# Redesigning an antibody Fv against a Microbacteriaceae Rieske domain-containing protein

Target sequence: MVLPFPPDCPPDDAVSMEGTFYRLAVRGLAVDDSTTPACWLRPYETRKGDLYAKEHECAAHGLSLFGSKDDLDEARDINPRIAAKPVAAVTITTADGVLKHTPTDASASHHDWWTEPYDLIPEAIIIEAPREVA

Starting Fv: VH: QITLKESGPTLVKPTQTLTLTCTFSGFSRSSSDVIISWIRQPPGKALEWLASINWEDNKAYNPSLKSRLTVTKDTSKNQVVLTMTNMDPVDTATYYCARFDDYALAYWGQGTLVTVSS VL: DIQMTQSPSSLSTSVGDRVTITCRASQDIIYFFAWYQQKPGKAPKLLIYDATTLQSGVASRFSGSGSGTDFTFTISSLQPEDVATYFCQQTLLFPLTFGQGTKLEIK

Predicted complex (target, then binder):
């Protein structure tokens, strides 16, 4: 069951944005397929949520996105598990919640997206198949 | 190459506290996605997950055993330590440490059999 | 807690036969699912993760299929070295939970 955001979430410095962002999708979807709910699990909906410290609880309710296709491609070059997933493109409007640029060591274009409504299952399209990994 | 090895006593009396150490090598100490887990298996029975700990010292415990379990780590020694209090003969099992690689328990130690008896 | 129910509990078949083992989750786990092989006296060995993806170094005669709640493990042509107990596992939520195992023997 998807839960409402905890107190003080989304962060005060998250802002409305619009544009195309990228998400790692689930296996089995072909290029030009639409995504499914399984592509949009928040970290708290999986075992990862039990391993978030309380001060990071808000981030566990956000969806991870790549802000740049090039950045995603670099991540796929170095991590076979990322390379093995199809890539979805999602078009975000200012009505779809707020985002924050949250760079990580693995992705300079990483964003967290707190959707509006909090349980949104976005419409997105698969734009790239999994890479063959050796 | 990634290795894990369990160490600790093989015989424990009822009510005593079991302390097991997992010594690991061959992986980066800064990987936040790496989870070291403890799993046990009573002879001839199913595997039972006990506890997990990540690099940032966040922990998860099997709810049925949580009051008896503590997991800690010492990254300077490449060790994870499991403590289980109030041991009982039903806790006789092989205890494994294993590494969870974001998708599955991909690397396992050889296991150590712990027998709980008078 | 997510319960994993394996079937059958034991199976005896001939070298060269196709082997099928099934596992059912008590709730939708999408593809957060793995298969392990365990030989007597040894630690489990990961064979398949994400329901269908073969772990590196695992023979191509092993395969997995399914998603959601129903999962299948297949050995296309049984070999003598495949005598073992096989376990399924869900990886979606803590507590991590395993099936009770399927003991595979050769007639």
């Amino acid at each position: 069951m998807v839960l409402p955001f905890p107190p003080d979430c989304p962060p005060d410095d998250a802002v409305s944005m619009e544009g195309t962002f990228y998400r790692l999708a689930v296996r089995g979807l072909a290029v030009d397929d639409s995504t499914t709910p399984a592509c949009w699990l928040r970290p708290y909906e999986t075992r990862k949520g039990d391993l978030y410290a309380k001060e990071h609880e808000c981030a566990a309710h956000g969806l991870s996105l790549f802000g740049s296709k090039d950045d995603l491609d670099e991540a796929r070059d170095i991590n076979p598990r990322i390379a093995a997933k199809p890539v979805a493109a999602v078009t975000i409007t200012t009505a779809d919640g707020v985002l924050k640029h949250t760079p990580t060591d693995a992705s300079a274009s990483h964003h967290d997206w707190w959707t509006e409504p909090y349980d949104l299952i976005p419409e997105a399209i698969i734009i790239e198949a999994p890479r063959e990994v050796a | 190459q990634i290795t894990l090895k369990e160490s600790g006593p093989t015989l424990v009396k009822p009510t005593q506290t079991l302390t097991l150490t997992c010594t690991f090598s061959g992986f980066s100490r800064s990987s936040s996605d790496v989870i070291i887990s403890w799993i046990r298996q009573p002879p001839g029975k199913a595997l039972e997950w006990l506890a997990s700990i990540n690099w940032e010292d966040n922990k998860a415990y099997n709810p049925s055993l949580k009051s008896r379990l503590t997991v800690t780590k010492d990254t300077s020694k490449n060790q994870v330590v499991l403590t289980m209090t109030n041991m009982d003969p039903v806790d006789t099992a092989t205890y494994y440490c294993a590494r969870f690689d974001d998708y599955a328990l991909a690397y396992w130690g050889q296991g150590t059999l712990v027998t709980v008896s008078s | 807690d997510i319960q994993m129910t394996q079937s059958p509990s034991s199976l005896s078949t001939s070298v060269g036969d196709r082997v099928t083992i099934t596992c059912r989750a008590s709730q939708d786990i999408i593809y957060f699912f793995a298969w392990y092989q365990q030989k007597p006296g040894k630690a489990p060995k990961l064979l398949i993760y994400d329901a269908t993806t073969l772990q590196s170094g695992v023979a191509s005669r092993f395969s997995g299929s399914g998603s959601g709640t129903d999962f299948t493990f297949t050995i296309s042509s049984l070999q003598p070295e495949d005598v073992a107990t096989y376990f399924c596992q869900q990886t979606l939520l803590f507590p991590l939970t395993f099936g009770q195992g399927t003991k595979l023997e050769i007639k």

Numbering runs sequentially along each chain, without an antibody scheme. Binder residues are marked VH or VL, and unmarked residues belong to the target. All structures and binding outcomes here were predicted, and none was measured.

The site centered on the helix-and-loop stretch from Ala38 to Ala53. CDR-L3 lay along Thr46, Arg47, Asp50 and Leu51, while CDR-H1 and CDR-H2 also met Leu51. CDR-H3 faced Arg47, Lys48 and Arg81. CDR-L1 touched Val26, Ala38 and Leu41, and CDR-L2 reached Arg27. Each round was compared with the best design so far, called the parent.

## Round 1: VH Y103D, VL T53S

VH Y103D with VL T53S outperformed the starting Fv in silico, and both swaps were kept. In CDR-H3, VH Tyr103 had rested against Arg81, whereas the aspartate formed a salt bridge with Arg47. VL Thr53 had only grazed Arg27, and the serine made no lasting contact. The new charge pair was the likelier cause, though neither swap was tested alone.

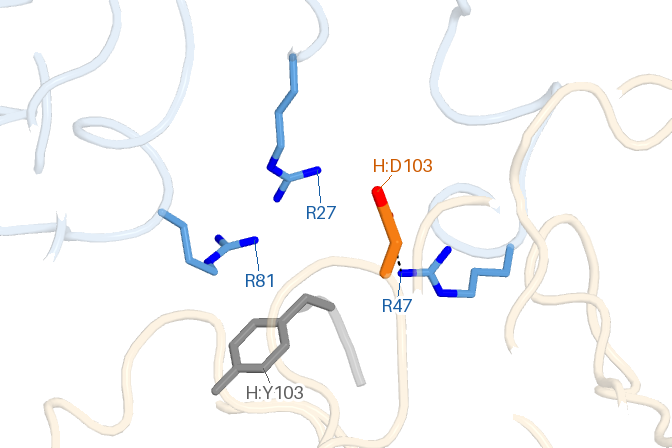
VH Y103D, with the old side chain in gray, the new one in orange, and target Arg27, Arg47 and Arg81 in blue. These views use one predicted model apiece and draw its polar contacts as dashes; only those that persist from model to model count as bonds in the text.

## Round 2: VH N58F

Predicted affinity was lower with VH N58F, so the parent stayed. The CDR-H2 asparagine had both touched Leu51 and hydrogen-bonded to its backbone. Phenylalanine kept only the packing, and VH Asp103 switched from Arg47 to Arg81. A larger nonpolar surface apparently could not replace the amide's hydrogen bond.

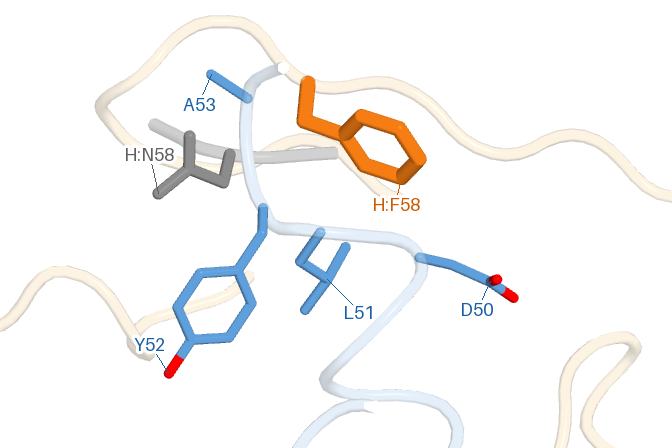
VH N58F beside target Asp50, Leu51, Tyr52 and Ala53.

## Round 3: VL L93R

The calculation favored VL L93R, which joined the parent. The CDR-L3 leucine had simply leaned on Thr46. Arginine preserved that contact while adding hydrogen bonds to the Tyr44 and Glu45 backbone and a salt bridge with Asp50. Its long stem and polar tip seemed to suit this surface, even though VH Asp102 lost its bridge to Lys85 and VH Asp103 its bridge to Arg47.

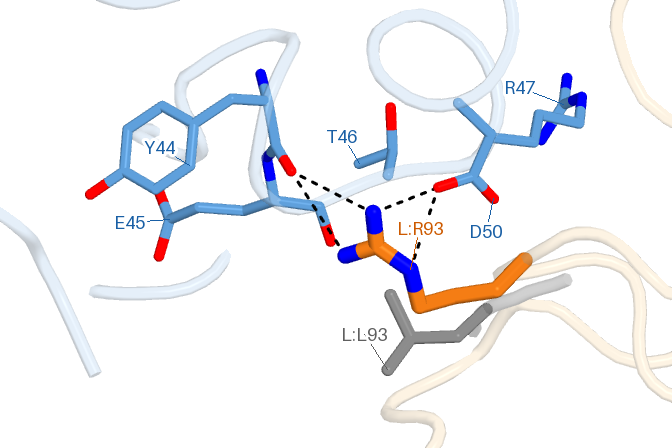
VL L93R with target Tyr44, Glu45, Thr46, Arg47 and Asp50.

## Round 4: VH I35E/E56D, VL L92K

VH I35E/E56D plus VL L92K gave higher predicted affinity and became the parent. In CDR-H1, VH Glu35 retained the isoleucine's contact with Leu51 and added a salt bridge to Arg47. VH position 56 had no stable contact before or after. VL Lys92 gave up packing against Thr46 but kept the main-chain hydrogen bond with Arg47.

Elsewhere, VH Asp101 paired with Arg81 and VH Asp102 with Lys85. Better charge matching plausibly helped, but the credit belonged to the set.

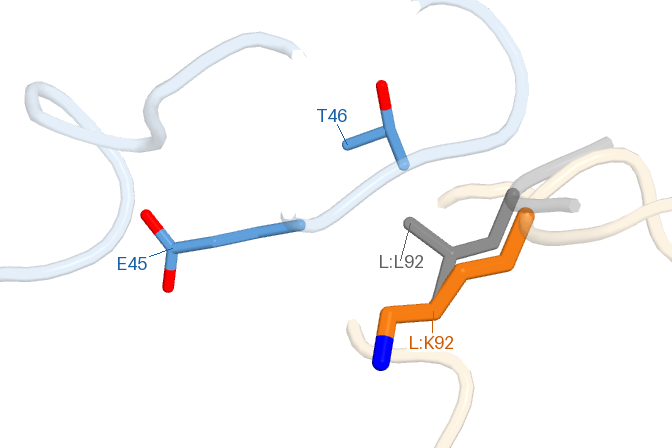
VL L92K near target Glu45 and Thr46.

## Round 5: VH R29N/F100D, VL F94K

VH R29N/F100D with VL F94K underperformed badly in silico and was dropped. In the parent, VH Arg29 had touched Ile78, VH Phe100 had lain against Arg47, and VL Phe94 had covered Arg47, Asp50 and Leu51. The variant could not be placed reliably on the target, so its contacts were unknown. Losing both aromatic rings was one possible cause.

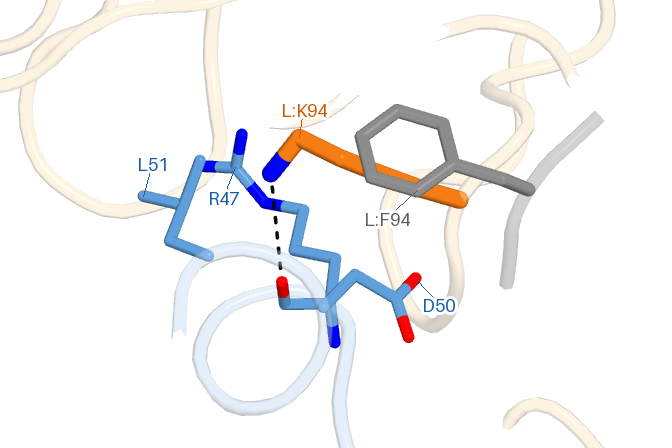
VL F94K with target Arg47, Asp50 and Leu51.

## Round 6: VH D33N/D101N, VL R93N

The calculation disfavored VH D33N/D101N with VL R93N, leaving the parent in place. VH position 33 had no steady partner in either form. VH Asn101 still met Arg81 but, being neutral, lost the salt bridge. The short VL Asn93 gave up the arginine's hydrogen bonds to the target backbone and its bridge to Asp50. Either loss could have outweighed the hydrogen bonds gained elsewhere.

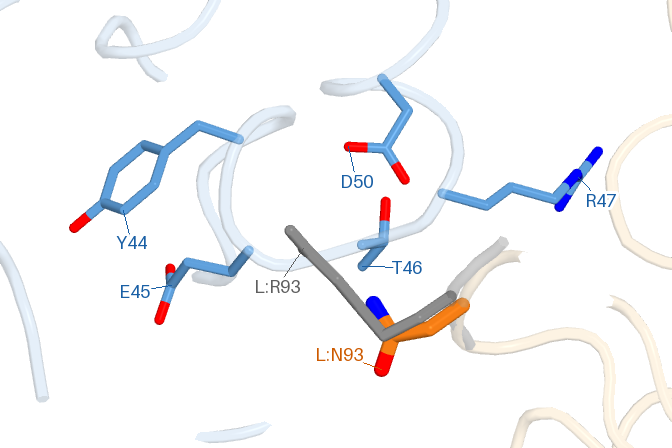
VL R93N alongside target Tyr44, Glu45, Thr46, Arg47 and Asp50.

## Round 7: VL Q55E

VL Q55E left predicted affinity essentially unchanged and was not adopted. The CDR-L2 glutamine's hydrogen bond to Arg81 became a salt bridge. VH Asp101 already paired with that arginine in the parent, so another acid may have had little to add.

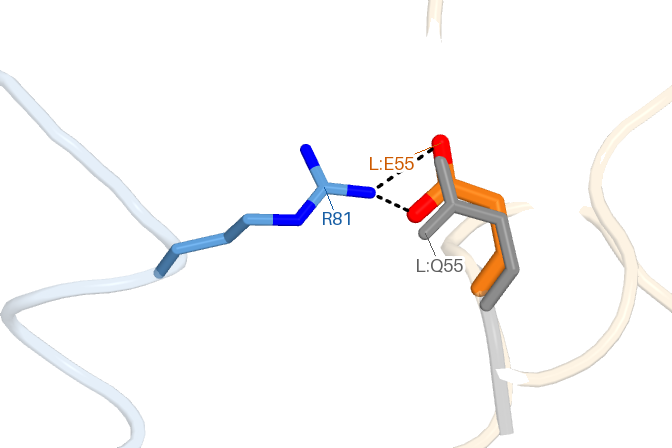
VL Q55E next to target Arg81.

## Round 8: VH N54R, VL F32N

Predicted affinity was far lower with VH N54R and VL F32N, and neither was kept. In CDR-H2, VH Arg54 made more contact with Leu51 than the asparagine had. In CDR-L1, VL Phe32 had covered Leu41 and Thr46, while its replacement hardly reached Leu41. Uncovering that patch was a plausible cost, as was adding positive charge against a basic site.

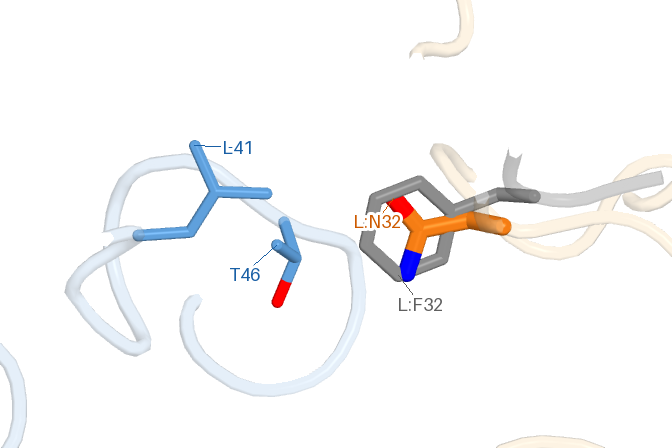
VL F32N with target Leu41 and Thr46.

## Round 9: VH F100V

On its own, VH F100V underperformed the parent in silico and was discarded. The CDR-H3 phenylalanine had packed against Arg47, which the smaller valine only brushed. Hydrogen bonds from the binder's backbone to Arg81 and Asp50 also disappeared. Hydrophobicity alone seemed insufficient here without the ring's reach and broad face.

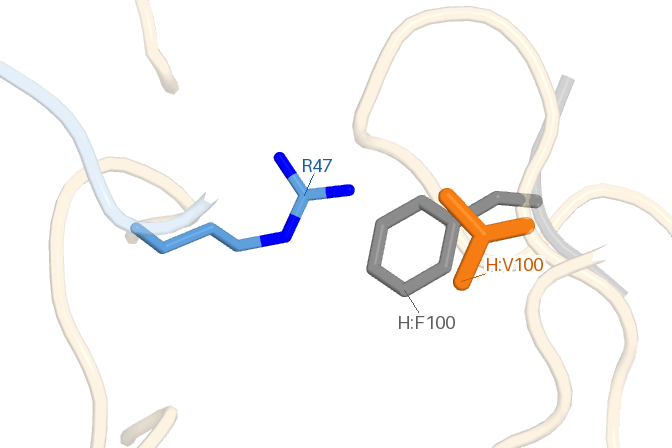
VH F100V beside target Arg47.

## Round 10: VH F100D/D103W

VH F100D/D103W was disfavored by the calculation, and the parent stood. The swaps exchanged the roles of ring and acid: VH Asp100 now bridged to Arg47, while VH Trp103 traded that bridge for packing against Thr46, Arg47 and Lys48. Meanwhile, VH Asp101 lost its packing and salt bridge with Arg81. The placement of each group within the loop apparently mattered.

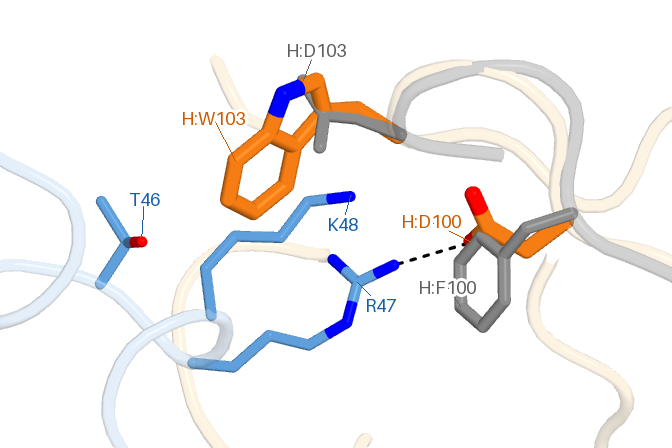
VH F100D/D103W with target Thr46, Arg47 and Lys48.

## Round 11: VL L96K

The single swap VL L96K sharply lowered predicted affinity and was rejected. Both leucine and lysine merely skimmed Arg47 from CDR-L3, so direct contacts explained little. Elsewhere, the bridge from VH Asp103 to Arg47 vanished, along with contacts to Tyr52 and Arg27. A positive charge near Arg47 may have upset its pairing with the binder's acids.

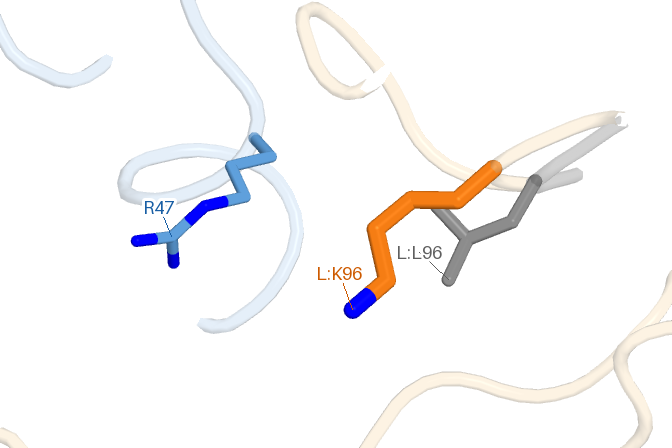
VL L96K near target Arg47.

## Round 12: VH A104W

VH A104W underperformed in silico and was not carried forward. Despite its size, tryptophan made no more contact with Arg81 than alanine had. VH Asp101 lost its backbone hydrogen bond to Arg81, and VH Arg29 left Ile78. The bulk may have shifted CDR-H3 while adding nothing useful.

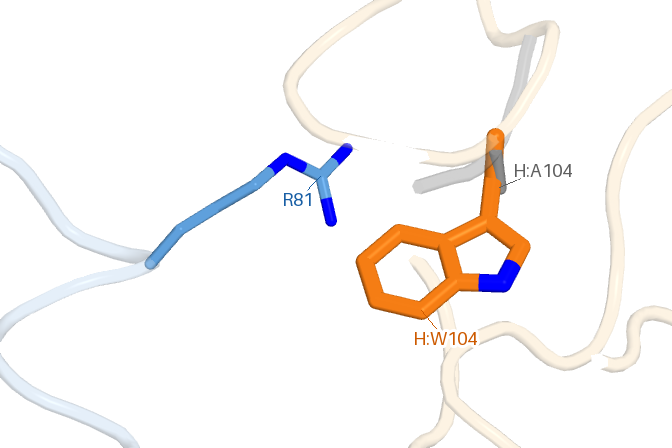
VH A104W beside target Arg81.

## Round 13: VH D101Y/D103Y, VL K92Q

The calculation strongly disfavored VH D101Y/D103Y with VL K92Q, so the parent remained. VH Tyr101 lay against Arg81 without the aspartate's salt bridge or backbone hydrogen bond. VH Tyr103 lost the bridge to Arg47 and only grazed Lys85. VL Gln92 kept the main-chain bond to Arg47, making the missing CDR-H3 acids the likelier explanation.

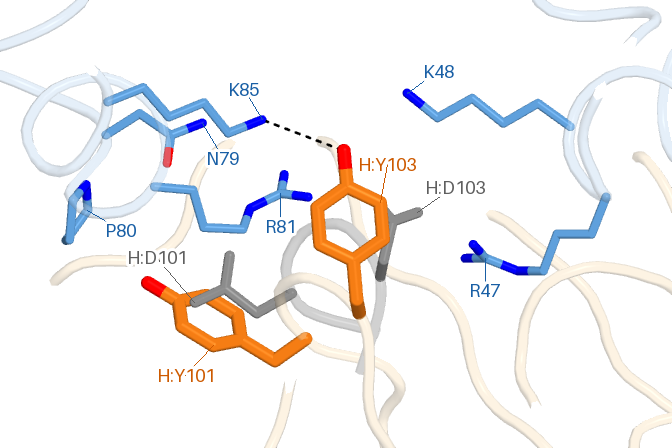
VH D101Y/D103Y among target Arg47, Lys48, Arg81 and Lys85.

## Round 14: VH W55Y, VL F94R

With VH W55Y and VL F94R, predicted affinity was much lower, and the pair was dropped. Neither aromatic at VH position 55 held a steady target contact. VL Arg94 hydrogen-bonded to the Arg47 backbone, but lost the phenylalanine's contact with Leu51 and put its own positive charge close to Arg47. VL Arg93 also let go of Thr46. Repulsion and lost packing probably contributed, although the VH swap could not be excluded.

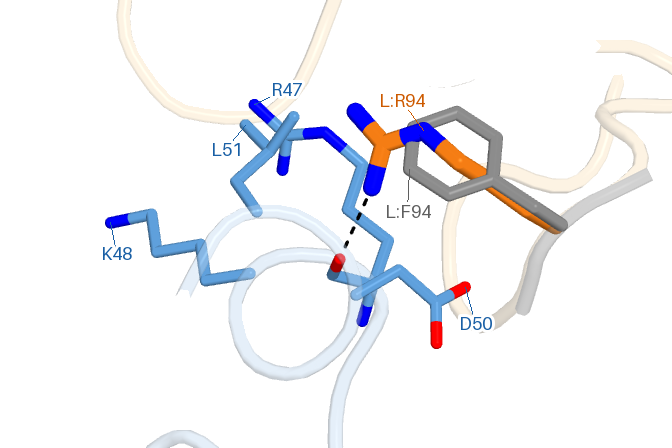
VL F94R with target Arg47, Lys48, Asp50 and Leu51.

## Round 15: VH A60V

VH A60V outperformed the parent in silico and was kept. The CDR-H2 alanine had scarcely reached Leu51, whereas valine packed against both Asp50 and Leu51. VH Asn54 gained a hydrogen bond to the Leu51 backbone, and VL Tyr31 met Ala38. Filling a small gap seemed to outweigh the loss of Asp50's salt bridge with VL Arg93 and its hydrogen bond with the VL Phe94 backbone.

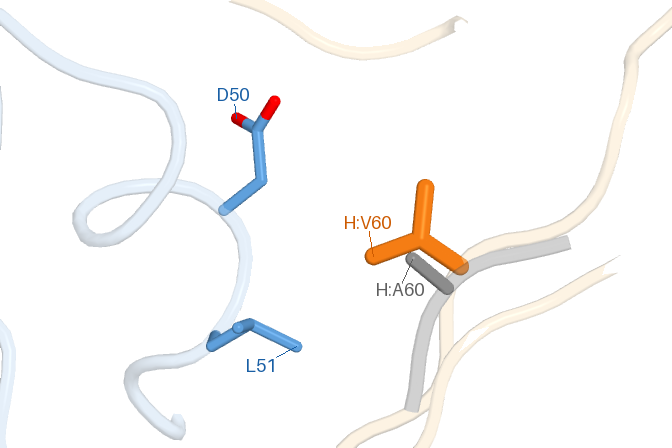
VH A60V next to target Asp50 and Leu51.

## Round 16: VH N54I/D101Q, VL F94S

VH N54I/D101Q with VL F94S was heavily disfavored by the calculation and was discarded. VH Ile54 still touched Leu51 but lost the hydrogen bond to its backbone. VH Gln101 lost the salt bridge and most contact with Arg81. VL Ser94 hydrogen-bonded to Asp50 but gave up the ring's packing across Arg47, Asp50 and Leu51. Every swap removed an interaction, so none could be singled out.

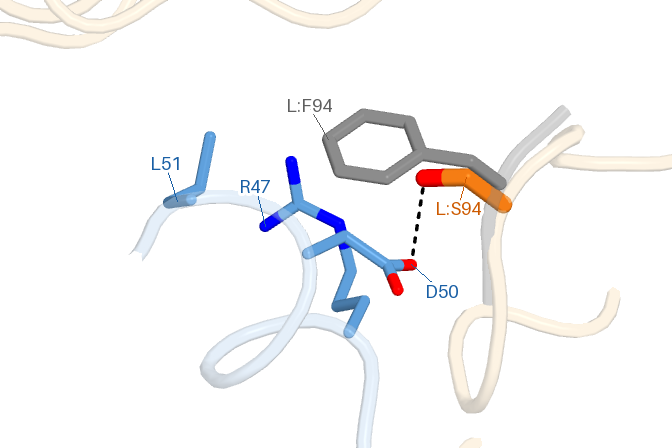
VL F94S beside target Arg47, Asp50 and Leu51.

## The resulting design

The best design came from round 15 and far outperformed the start in silico, with a confidently predicted interface. It carried VH I35E/E56D/A60V/Y103D and VL T53S/L92K/L93R.

Final Fv: VH: QITLKESGPTLVKPTQTLTLTCTFSGFSRSSSDVEISWIRQPPGKALEWLASINWDDNKVYNPSLKSRLTVTKDTSKNQVVLTMTNMDPVDTATYYCARFDDDALAYWGQGTLVTVSS VL: DIQMTQSPSSLSTSVGDRVTITCRASQDIIYFFAWYQQKPGKAPKLLIYDATSLQSGVASRFSGSGSGTDFTFTISSLQPEDVATYFCQQTKRFPLTFGQGTKLEIK

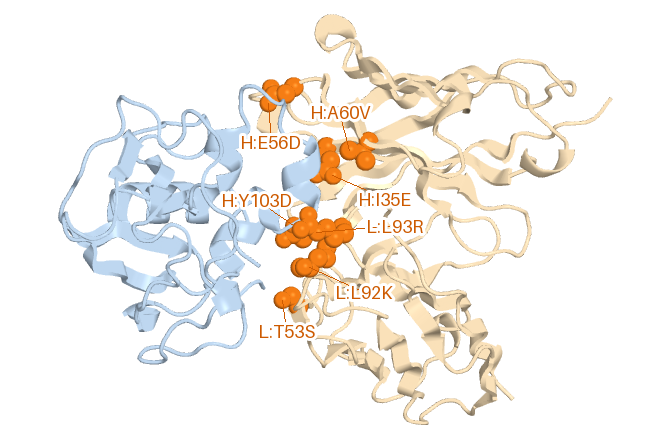
The final complex, with the target in pale blue, the binder in pale orange, and side chains changed from the start as orange spheres.

## What this target wanted from a binder

The predictions favored acids facing the target's basic residues: VH Glu35 and VH Asp103 at Arg47, VH Asp102 at Lys48 and Lys85, and VH Asp101 at Arg81. They also favored designs that kept aromatic packing, with VH Phe100 and VL Phe94 against Arg47 and VL Phe32 over Leu41 and Thr46. Of these positions, only VH Phe100 was tested alone.

Single swaps supported a long hydrogen-bond donor at VL position 93, an amide reaching the target backbone at VH position 58, and a modest hydrophobe beside Leu51 at VH position 60.

The calculation disfavored designs that put positive charge near Arg47 at VL position 94 or 96, stripped acids from CDR-H3, replaced the packing rings, or placed a bulky residue at VH position 104. An extra acid at VL position 55 brought no predicted gain. Overall, the predictions favored adding charge pairs and close packing while preserving the aromatic contacts already there.